Nanobody replacements against a Bacteroidota DUF3037 protein

The nanobody covered a surface of a DUF3037 domain-containing protein from Bacteroidota where helices met loops, and where aromatic and aliphatic side chains lay among charged ones. Both the structures and the binding effects below were predicted by computation, and none was measured.

Target: MQQNKLYEYAVIRIVPRVEREEFINAGIIVFCKKEKYLSCKYELNEEKLLCLYADADIEFIRKNLEAFANIALGKKSDSEIASLDTPERFRWLTATRSTVIQASKVHPGLCFNEEETVEKLFQQYVK

Starting nanobody: QVQLVESGGGLVQAGGSLRLSCAASGRTFGDYDDAWFRQAPGKEREFVAAVFLGGDTFYADSVKGRFTISRDNAKNTVFLQMNSLKPEDTAVYYCAALQEFRALGYGPQKDYWGQGTQVTVSS

Structure prediction before any mutation:
Amino acid sequence: MQQNKLYEYAVIRIVPRVEREEFINAGIIVFCKKEKYLSCKYELNEEKLLCLYADADIEFIRKNLEAFANIALGKKSDSEIASLDTPERFRWLTATRSTVIQASKVHPGLCFNEEETVEKLFQQYVK
Amino acid sequence: QVQLVESGGGLVQAGGSLRLSCAASGRTFGDYDDAWFRQAPGKEREFVAAVFLGGDTFYADSVKGRFTISRDNAKNTVFLQMNSLKPEDTAVYYCAALQEFRALGYGPQKDYWGQGTQVTVSS
């Protein structure tokens, strides 16, 4: 019997002008509570972003995307949120906000392998 | 400067209720996620509940269904309604104003914490 695991995911979006609600997909965040798994994969497509908004501040957006990913991975010790357990970090990162980095709605699913699921979703939504 | 002052703690029998308040001053509305944490003697501080900028809420499993976090923007006050209290809820409760999702990659990021209010639940 194959062991499937309940997981949740969201798409990471770059919204260079929040009031216009225009965005590009830039990453995937995946959470599996049972396995205490939380990870993300991201890639900023600068060409696509500049086609959307020619005056976008690429460096500002890159730094915000990096901060988001570091919290997801629990890397920065100077962040109180990065120090929380995986369920709290996932909910904090995927909460609805009107900021330059946003998450899509959270979607449930079943997966056999979390790392393969991250890669599959990344290819589907970002590449 | 942000200041957070908790109130509403006290002694209550198991099964009872308390309502904690966190009065905030010196902050701009909409810049912070608000949360409650607690720390029991000899234990590490743990997450209890959050209300995010967009209004969504989130609860630790141990309090889900019993505790409700809310925010009154006009009064700059965050509340924690605690029902069906148990002896294991005994702790110092801290409110926090957190600003993690607007990190700009420069300048210090500031989180603010209250001094805490004691909640004691007797058997």
């Amino acid at each position: 019997m194959q062991q499937n695991k309940l997981y949740e995911y969201a798409v990471i979006r770059i919204v260079p002008r929040v009031e216009r609600e225009e965005f590009i997909n830039a990453g995937i965040i995946v959470f599996c509570k049972k396995e205490k798994y939380l990870s993300c994969k991201y890639e900023l497509n600068e060409e696509k972003l500049l086609c959307l908004y020619a005056d976008a501040d690429i460096e500002f957006i890159r730094k915000n995307l990096e901060a988001f990913a570091n919290i997801a991975l629990g890397k920065k010790s100077d962040s109180e949120i990065a120090s929380l357990d995986t369920p709290e970090r996932f909910r904090w990162l995927t909460a609805t906000r009107s900021t330059v980095i946003q998450a899509s709605k959270v979607h449930p699913g079943l997966c056999f392998n979390e790392e393969e699921t991250v890669e599959k979703l990344f290819q589907q939504y970002v590449k | 400067q942000v200041q957070l002052v908790e109130s509403g703690g006290g002694l209550v029998q198991a099964g009872g209720s308390l309502r904690l308040s966190c009065a905030a001053s010196g902050r701009t509305f909409g810049d912070y996620d608000d949360a409650w944490f607690r720390q029991a003697p000899g234990k590490e501080r743990e997450f209890v509940a959050a209300v995010f900028l967009g209004g969504d809420t989130f609860y630790a499993d141990s309090v889900k269904g019993r505790f409700t976090i809310s925010r009154d923007n006009a009064k700059n006050t965050v509340f924690l309604q605690m029902n069906s209290l148990k002896p294991e809820d005994t702790a110092v409760y801290y409110c926090a104003a957190l600003q993690e999702f607007r990190a700009l990659g420069y300048g210090p990021q500031k989180d603010y914490w209250g001094q805490g209010t004691q909640v004691t639940v007797s058997s």

At the start, binder D33, F47, A50, F52, L98 and F101 surrounded target W92, and binder D33 formed a salt bridge with target R97. Each candidate was built on, and compared with, the best design so far, called the template.

Candidate 1 made L98→A in CDR3, and what this produced was weaker predicted binding. The leucine had rested against target I81 and W92. The variant could not be placed reliably, so its contacts were unknown, but alanine was probably too short to fill that hydrophobic space.

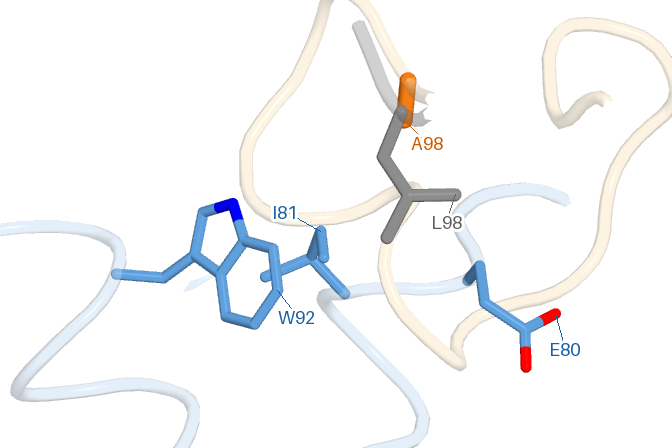
L98→A near target E80, I81 and W92, with the variant overlaid on the earlier pose (old side chain gray, new one orange, target residues blue). The close-ups each come from a single predicted structure, whose polar contacts are dashed; some don't hold up in repeat predictions, and the text doesn't count them.

Candidate 2 carried L104→S in CDR3, and with it in place the modelled nanobody plausibly bound better. Leucine had leaned on target F60, which serine only grazed, so the contacts did not explain the gain. This became the template.

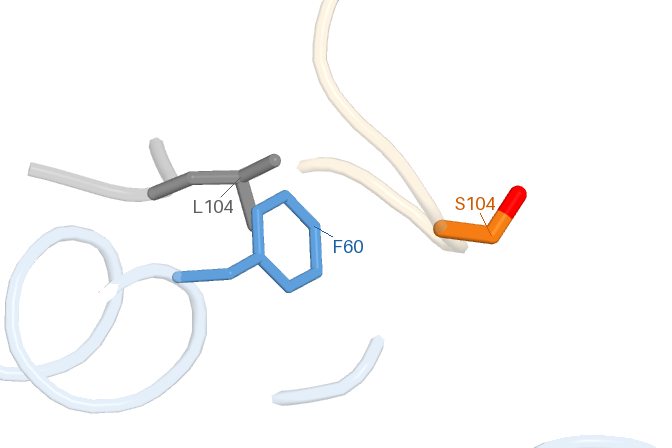
L104→S near target F60, with the old binder overlaid on the new pose.

Candidate 3 introduced F58→K in CDR2, and in its presence predicted binding appeared diminished. Phenylalanine had lain against target E88 and R91. Lysine kept only R91, and binder E100 lost contact with target I81. A positive charge beside an arginine may have been a poor exchange for a nonpolar surface.

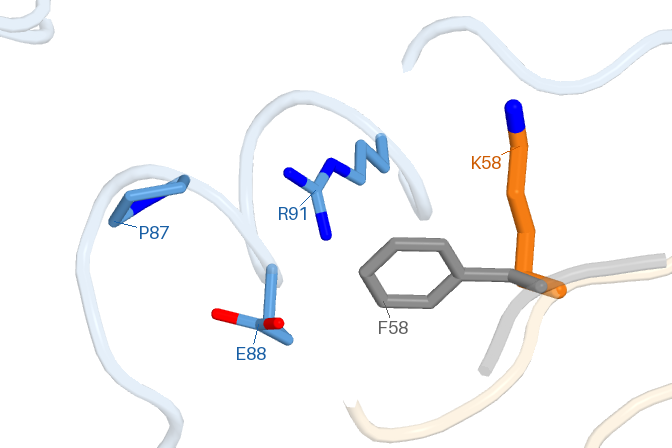
F58→K beside target P87, E88 and R91.

Under F58→M, candidate 4, predicted affinity went up. Methionine kept the contacts with target E88 and R91 and also reached W92. Its flexible, uncharged chain probably followed the helix surface better than a rigid ring did. M58 was carried forward.

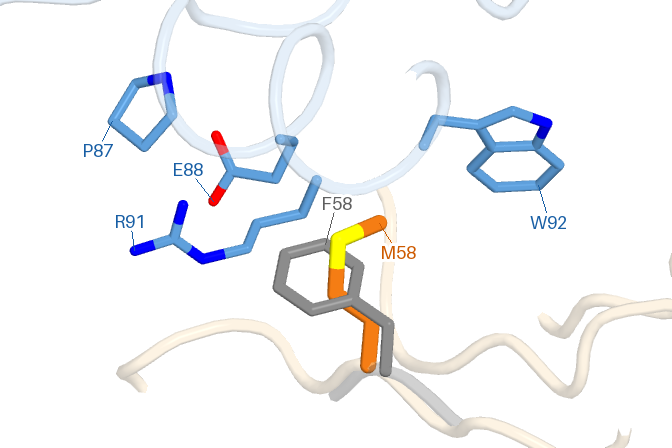
F58→M beside target P87, E88, R91 and W92.

Candidate 5 made Y106→R in CDR3, and the result was tighter predicted binding. Tyrosine had no consistent partner, while arginine just brushed target D57, perhaps adding a loose electrostatic attraction. Elsewhere, binder D33 and F52 settled against target R97, and binder L53 against target T99, so some of the benefit may have been indirect. R106 joined the template.

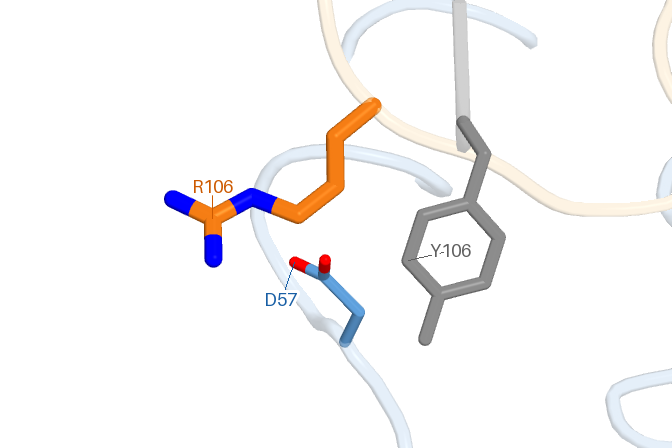
Y106→R near target D57.

With S104→D in CDR3, candidate 6 plausibly bound far worse in the model. Serine's faint contact with target F60 gave way to an equally faint one with target V100. Binder D33 and F52 lost their packing against target R97, as did binder F47 against target W92. New contacts, including hydrogen bonds to target W92 and R91, evidently did not compensate. Placing a carboxylate near nonpolar residues may have been costly, since it prefers to stay hydrated.

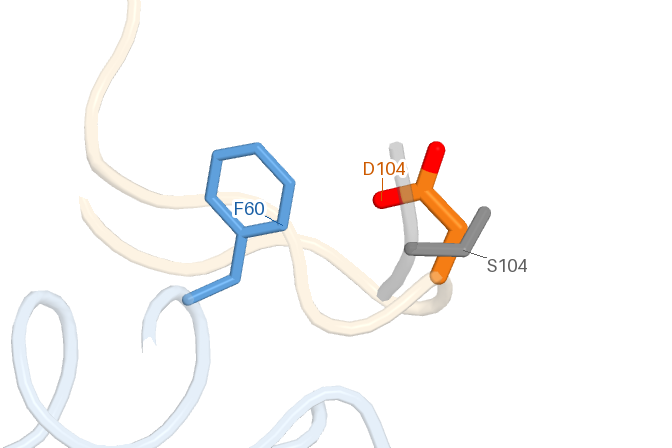
S104→D near target F60.

In the presence of R102→A in CDR3, candidate 7, computed binding appeared reduced. Alanine preserved the contact with target F60 and the backbone hydrogen bonds to target N64 and V100, so the cause may have lain elsewhere. Binder F47, F52 and L53 lost contact with target W92, R97 and T99 respectively, and binder D61 approached the like-charged target E88, although CDR3 gained contacts with target I81 and A67.

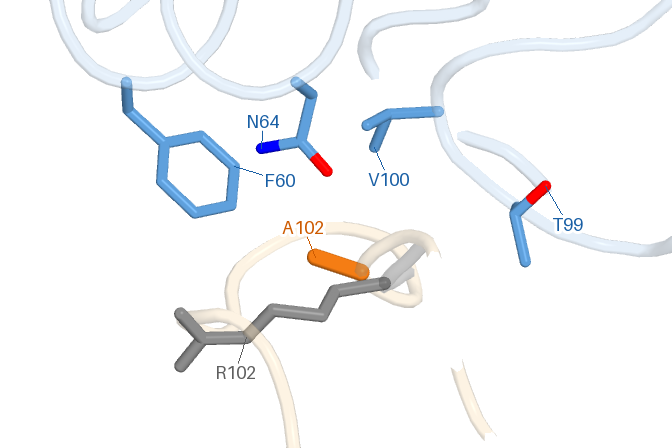
R102→A beside target F60, N64, T99 and V100.

Under L98→Y in CDR3, candidate 8, predicted affinity went down sharply. Tyrosine still touched target I81 and W92, but binder E100 and F101 came away from target I71, and binder R102 lost its backbone hydrogen bond to target N64. The larger ring probably displaced the loop. Together with the alanine result, this suggested a space sized for leucine.

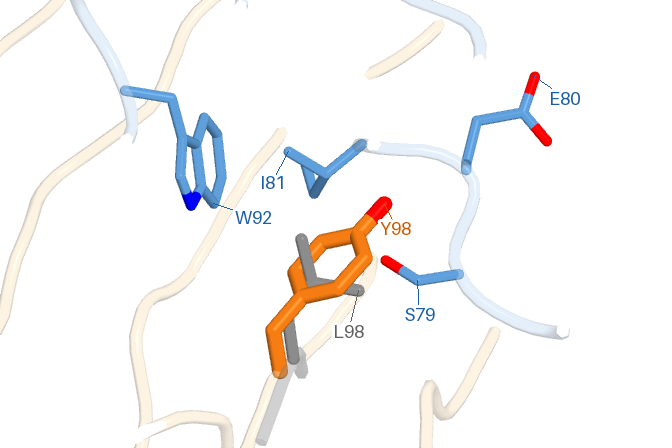
L98→Y beside target S79, E80, I81 and W92.

Candidate 9 made M58→F, restoring the starting CDR2 residue, and this produced much weaker predicted binding. The ring kept target E88 and R91 but missed W92. Binder D56 also stopped packing against target T96, and the backbone bond from binder R102 to target N64 disappeared. The preference for methionine therefore held in a second sequence background.

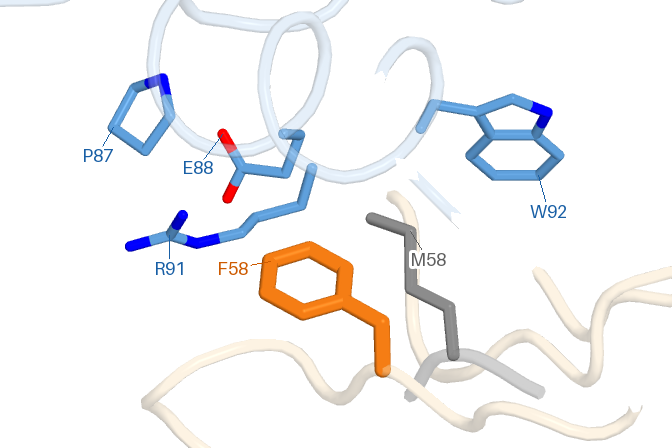
M58→F beside target P87, E88, R91 and W92.

Candidate 10 combined D56→G in CDR2 with F101→L in CDR3, and with both in place the nanobody was expected to bind better. Glycine gave up aspartate's hydrogen bond to the backbone of target T96 and hardly reached that residue. Leucine kept phenylalanine's contacts with target F68, R97 and T99, trading I71 and L93 for A67.

Around them, binder L53 shifted its packing from target T99 to S98, binder Y59 gained a backbone hydrogen bond to target R91, and binder E100 met target I81, while binder D33 lost its packing against target R97. The smaller residues may have let the loops settle more comfortably, but neither was tested alone, so neither could take the credit. Both entered the template.

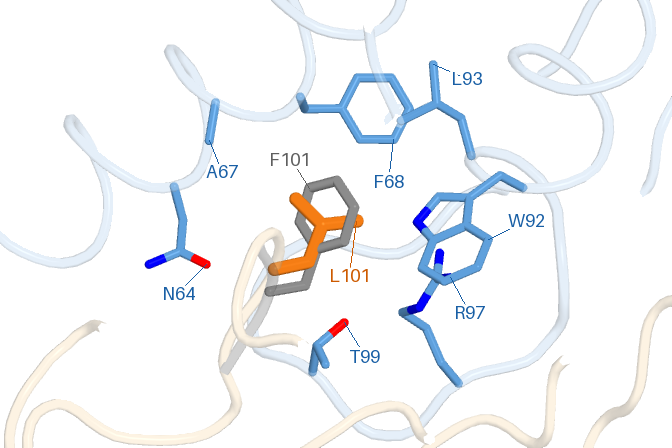
F101→L among target N64, A67, F68, W92, L93, R97 and T99.

Candidate 11 introduced D33→N in CDR1, and predicted binding appeared diminished. Asparagine, nearly the same shape as aspartate, stayed against target W92 but could not form the salt bridge with target R97. That pointed to the charge as the useful feature, and a salt bridge gained between binder R45 and target E80 did not make up for it.

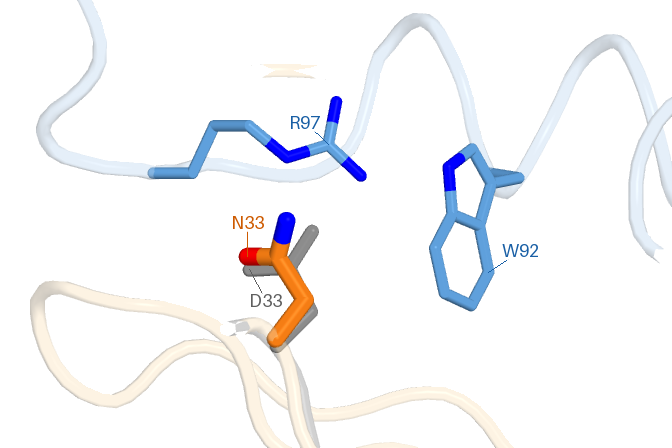
D33→N beside target W92 and R97.

Under E100→P in CDR3, candidate 12, computed affinity went down. Glutamate had stretched along target I71, S79 and I81 and hydrogen-bonded to S79. Proline kept only I71, probably because it lacked both the reach and the polar tip.

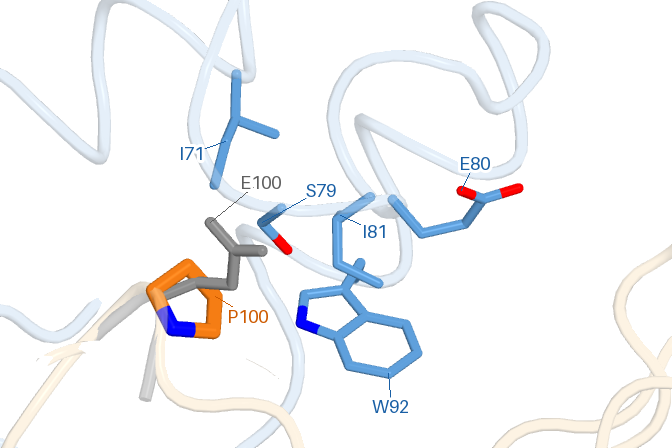
E100→P near target I71, S79, E80, I81 and W92.

Candidate 13 paired R102→P with Q109→D, both in CDR3, and what they produced was weaker predicted binding. Proline kept the backbone bond to target V100 and touched N64, but lost the hydrogen bond to N64 and the contact with F60. Its lack of a backbone NH could account for the missing bond. Binder Y59 also lost its bond to target R91. Position 109 had no lasting target contact either way, although an effect of its new charge could not be excluded.

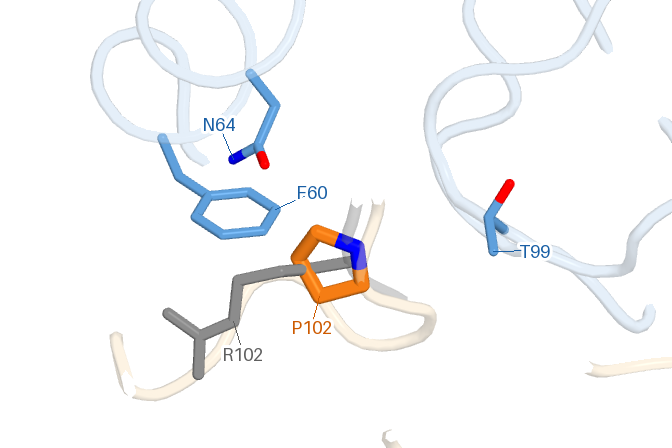
R102→P beside target F60, N64 and T99.

With L53→R in CDR2 and L101→R in CDR3, candidate 14 plausibly bound worse in the model. Binder R53 kept the backbone bond to target S98 but no longer packed against it. Binder R101 lost target A67 and gained hydrogen bonds to the backbone of target L93 and I101. Both arginines sat near target R97, making repulsion a likely cause, though their shares could not be separated. Binder D33 also lost contact with target W92, and binder E100 lost its hydrogen bond to target S79 and its contact with I81.

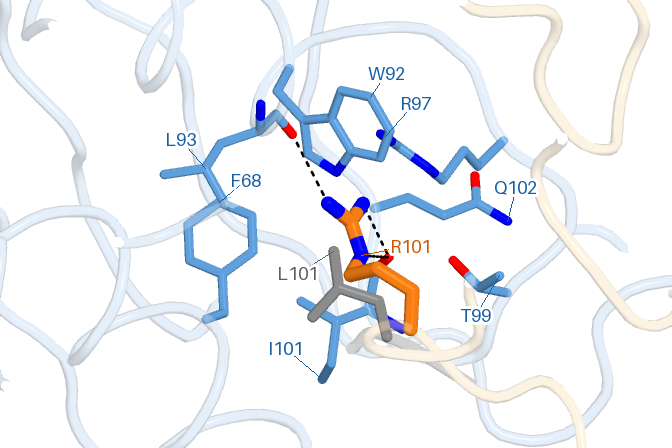
L101→R among target F68, W92, L93, R97, T99, I101 and Q102.

In the presence of Q99→P in CDR3, candidate 15, modelled binding appeared reduced. Neither residue engaged the target consistently. Binder E100 came off target I81, while binder D111 gained a hydrogen bond to the backbone of target E80. Proline may have constrained the backbone between the contacting binder residues L98 and E100.

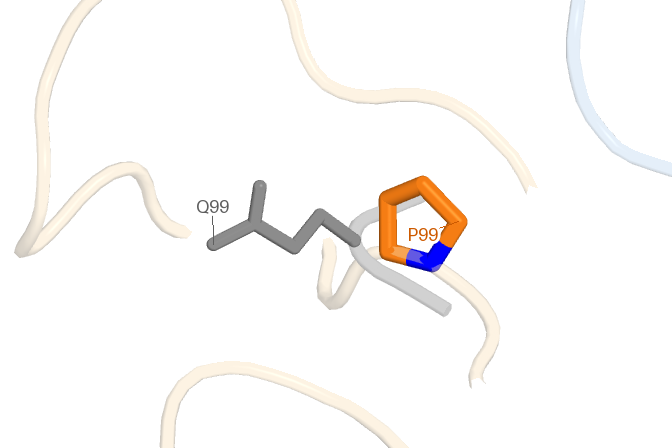
Q99→P, with no target residue near enough to be drawn.

The best design overall was candidate 10, which carried D56→G, F58→M, F101→L, L104→S and Y106→R. It was predicted to bind far better than the starting nanobody, and its interface was modelled with confidence.

Final nanobody: QVQLVESGGGLVQAGGSLRLSCAASGRTFGDYDDAWFRQAPGKEREFVAAVFLGGGTMYADSVKGRFTISRDNAKNTVFLQMNSLKPEDTAVYYCAALQELRASGRGPQKDYWGQGTQVTVSS

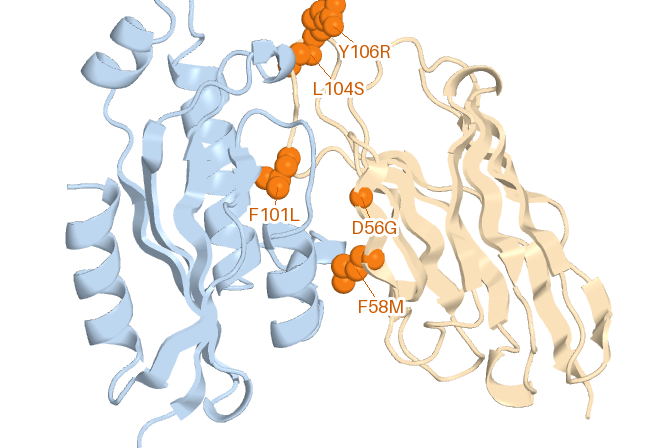
The whole final complex, with the target pale blue, the binder pale orange and side chains that differ from the start as orange spheres.

The predictions favored a largely hydrophobic enclosure around target W92, formed by binder F47, A50, F52, M58 and L98, with a negative charge at binder position 33 to pair with target R97. In the binder, they preferred flexible methionine to phenylalanine or lysine at 58, and leucine to alanine or tyrosine at 98. They also favored a long, polar glutamate at 100 reaching target S79 and I81, small neutral serine at 104, and arginine at 102 and 106. Glycine at 56 and leucine at 101 were supported only as a pair. Backbone hydrogen bonds from binder L53, Y59 and R102 completed the interface.

The modelled results argued against positive side chains close to target R91 or R97, although the best design still had binder K64 near R91. They also went against aspartate at binder position 104 and against proline in the stretch of CDR3 that ran along the target, at 99, 100 and probably 102.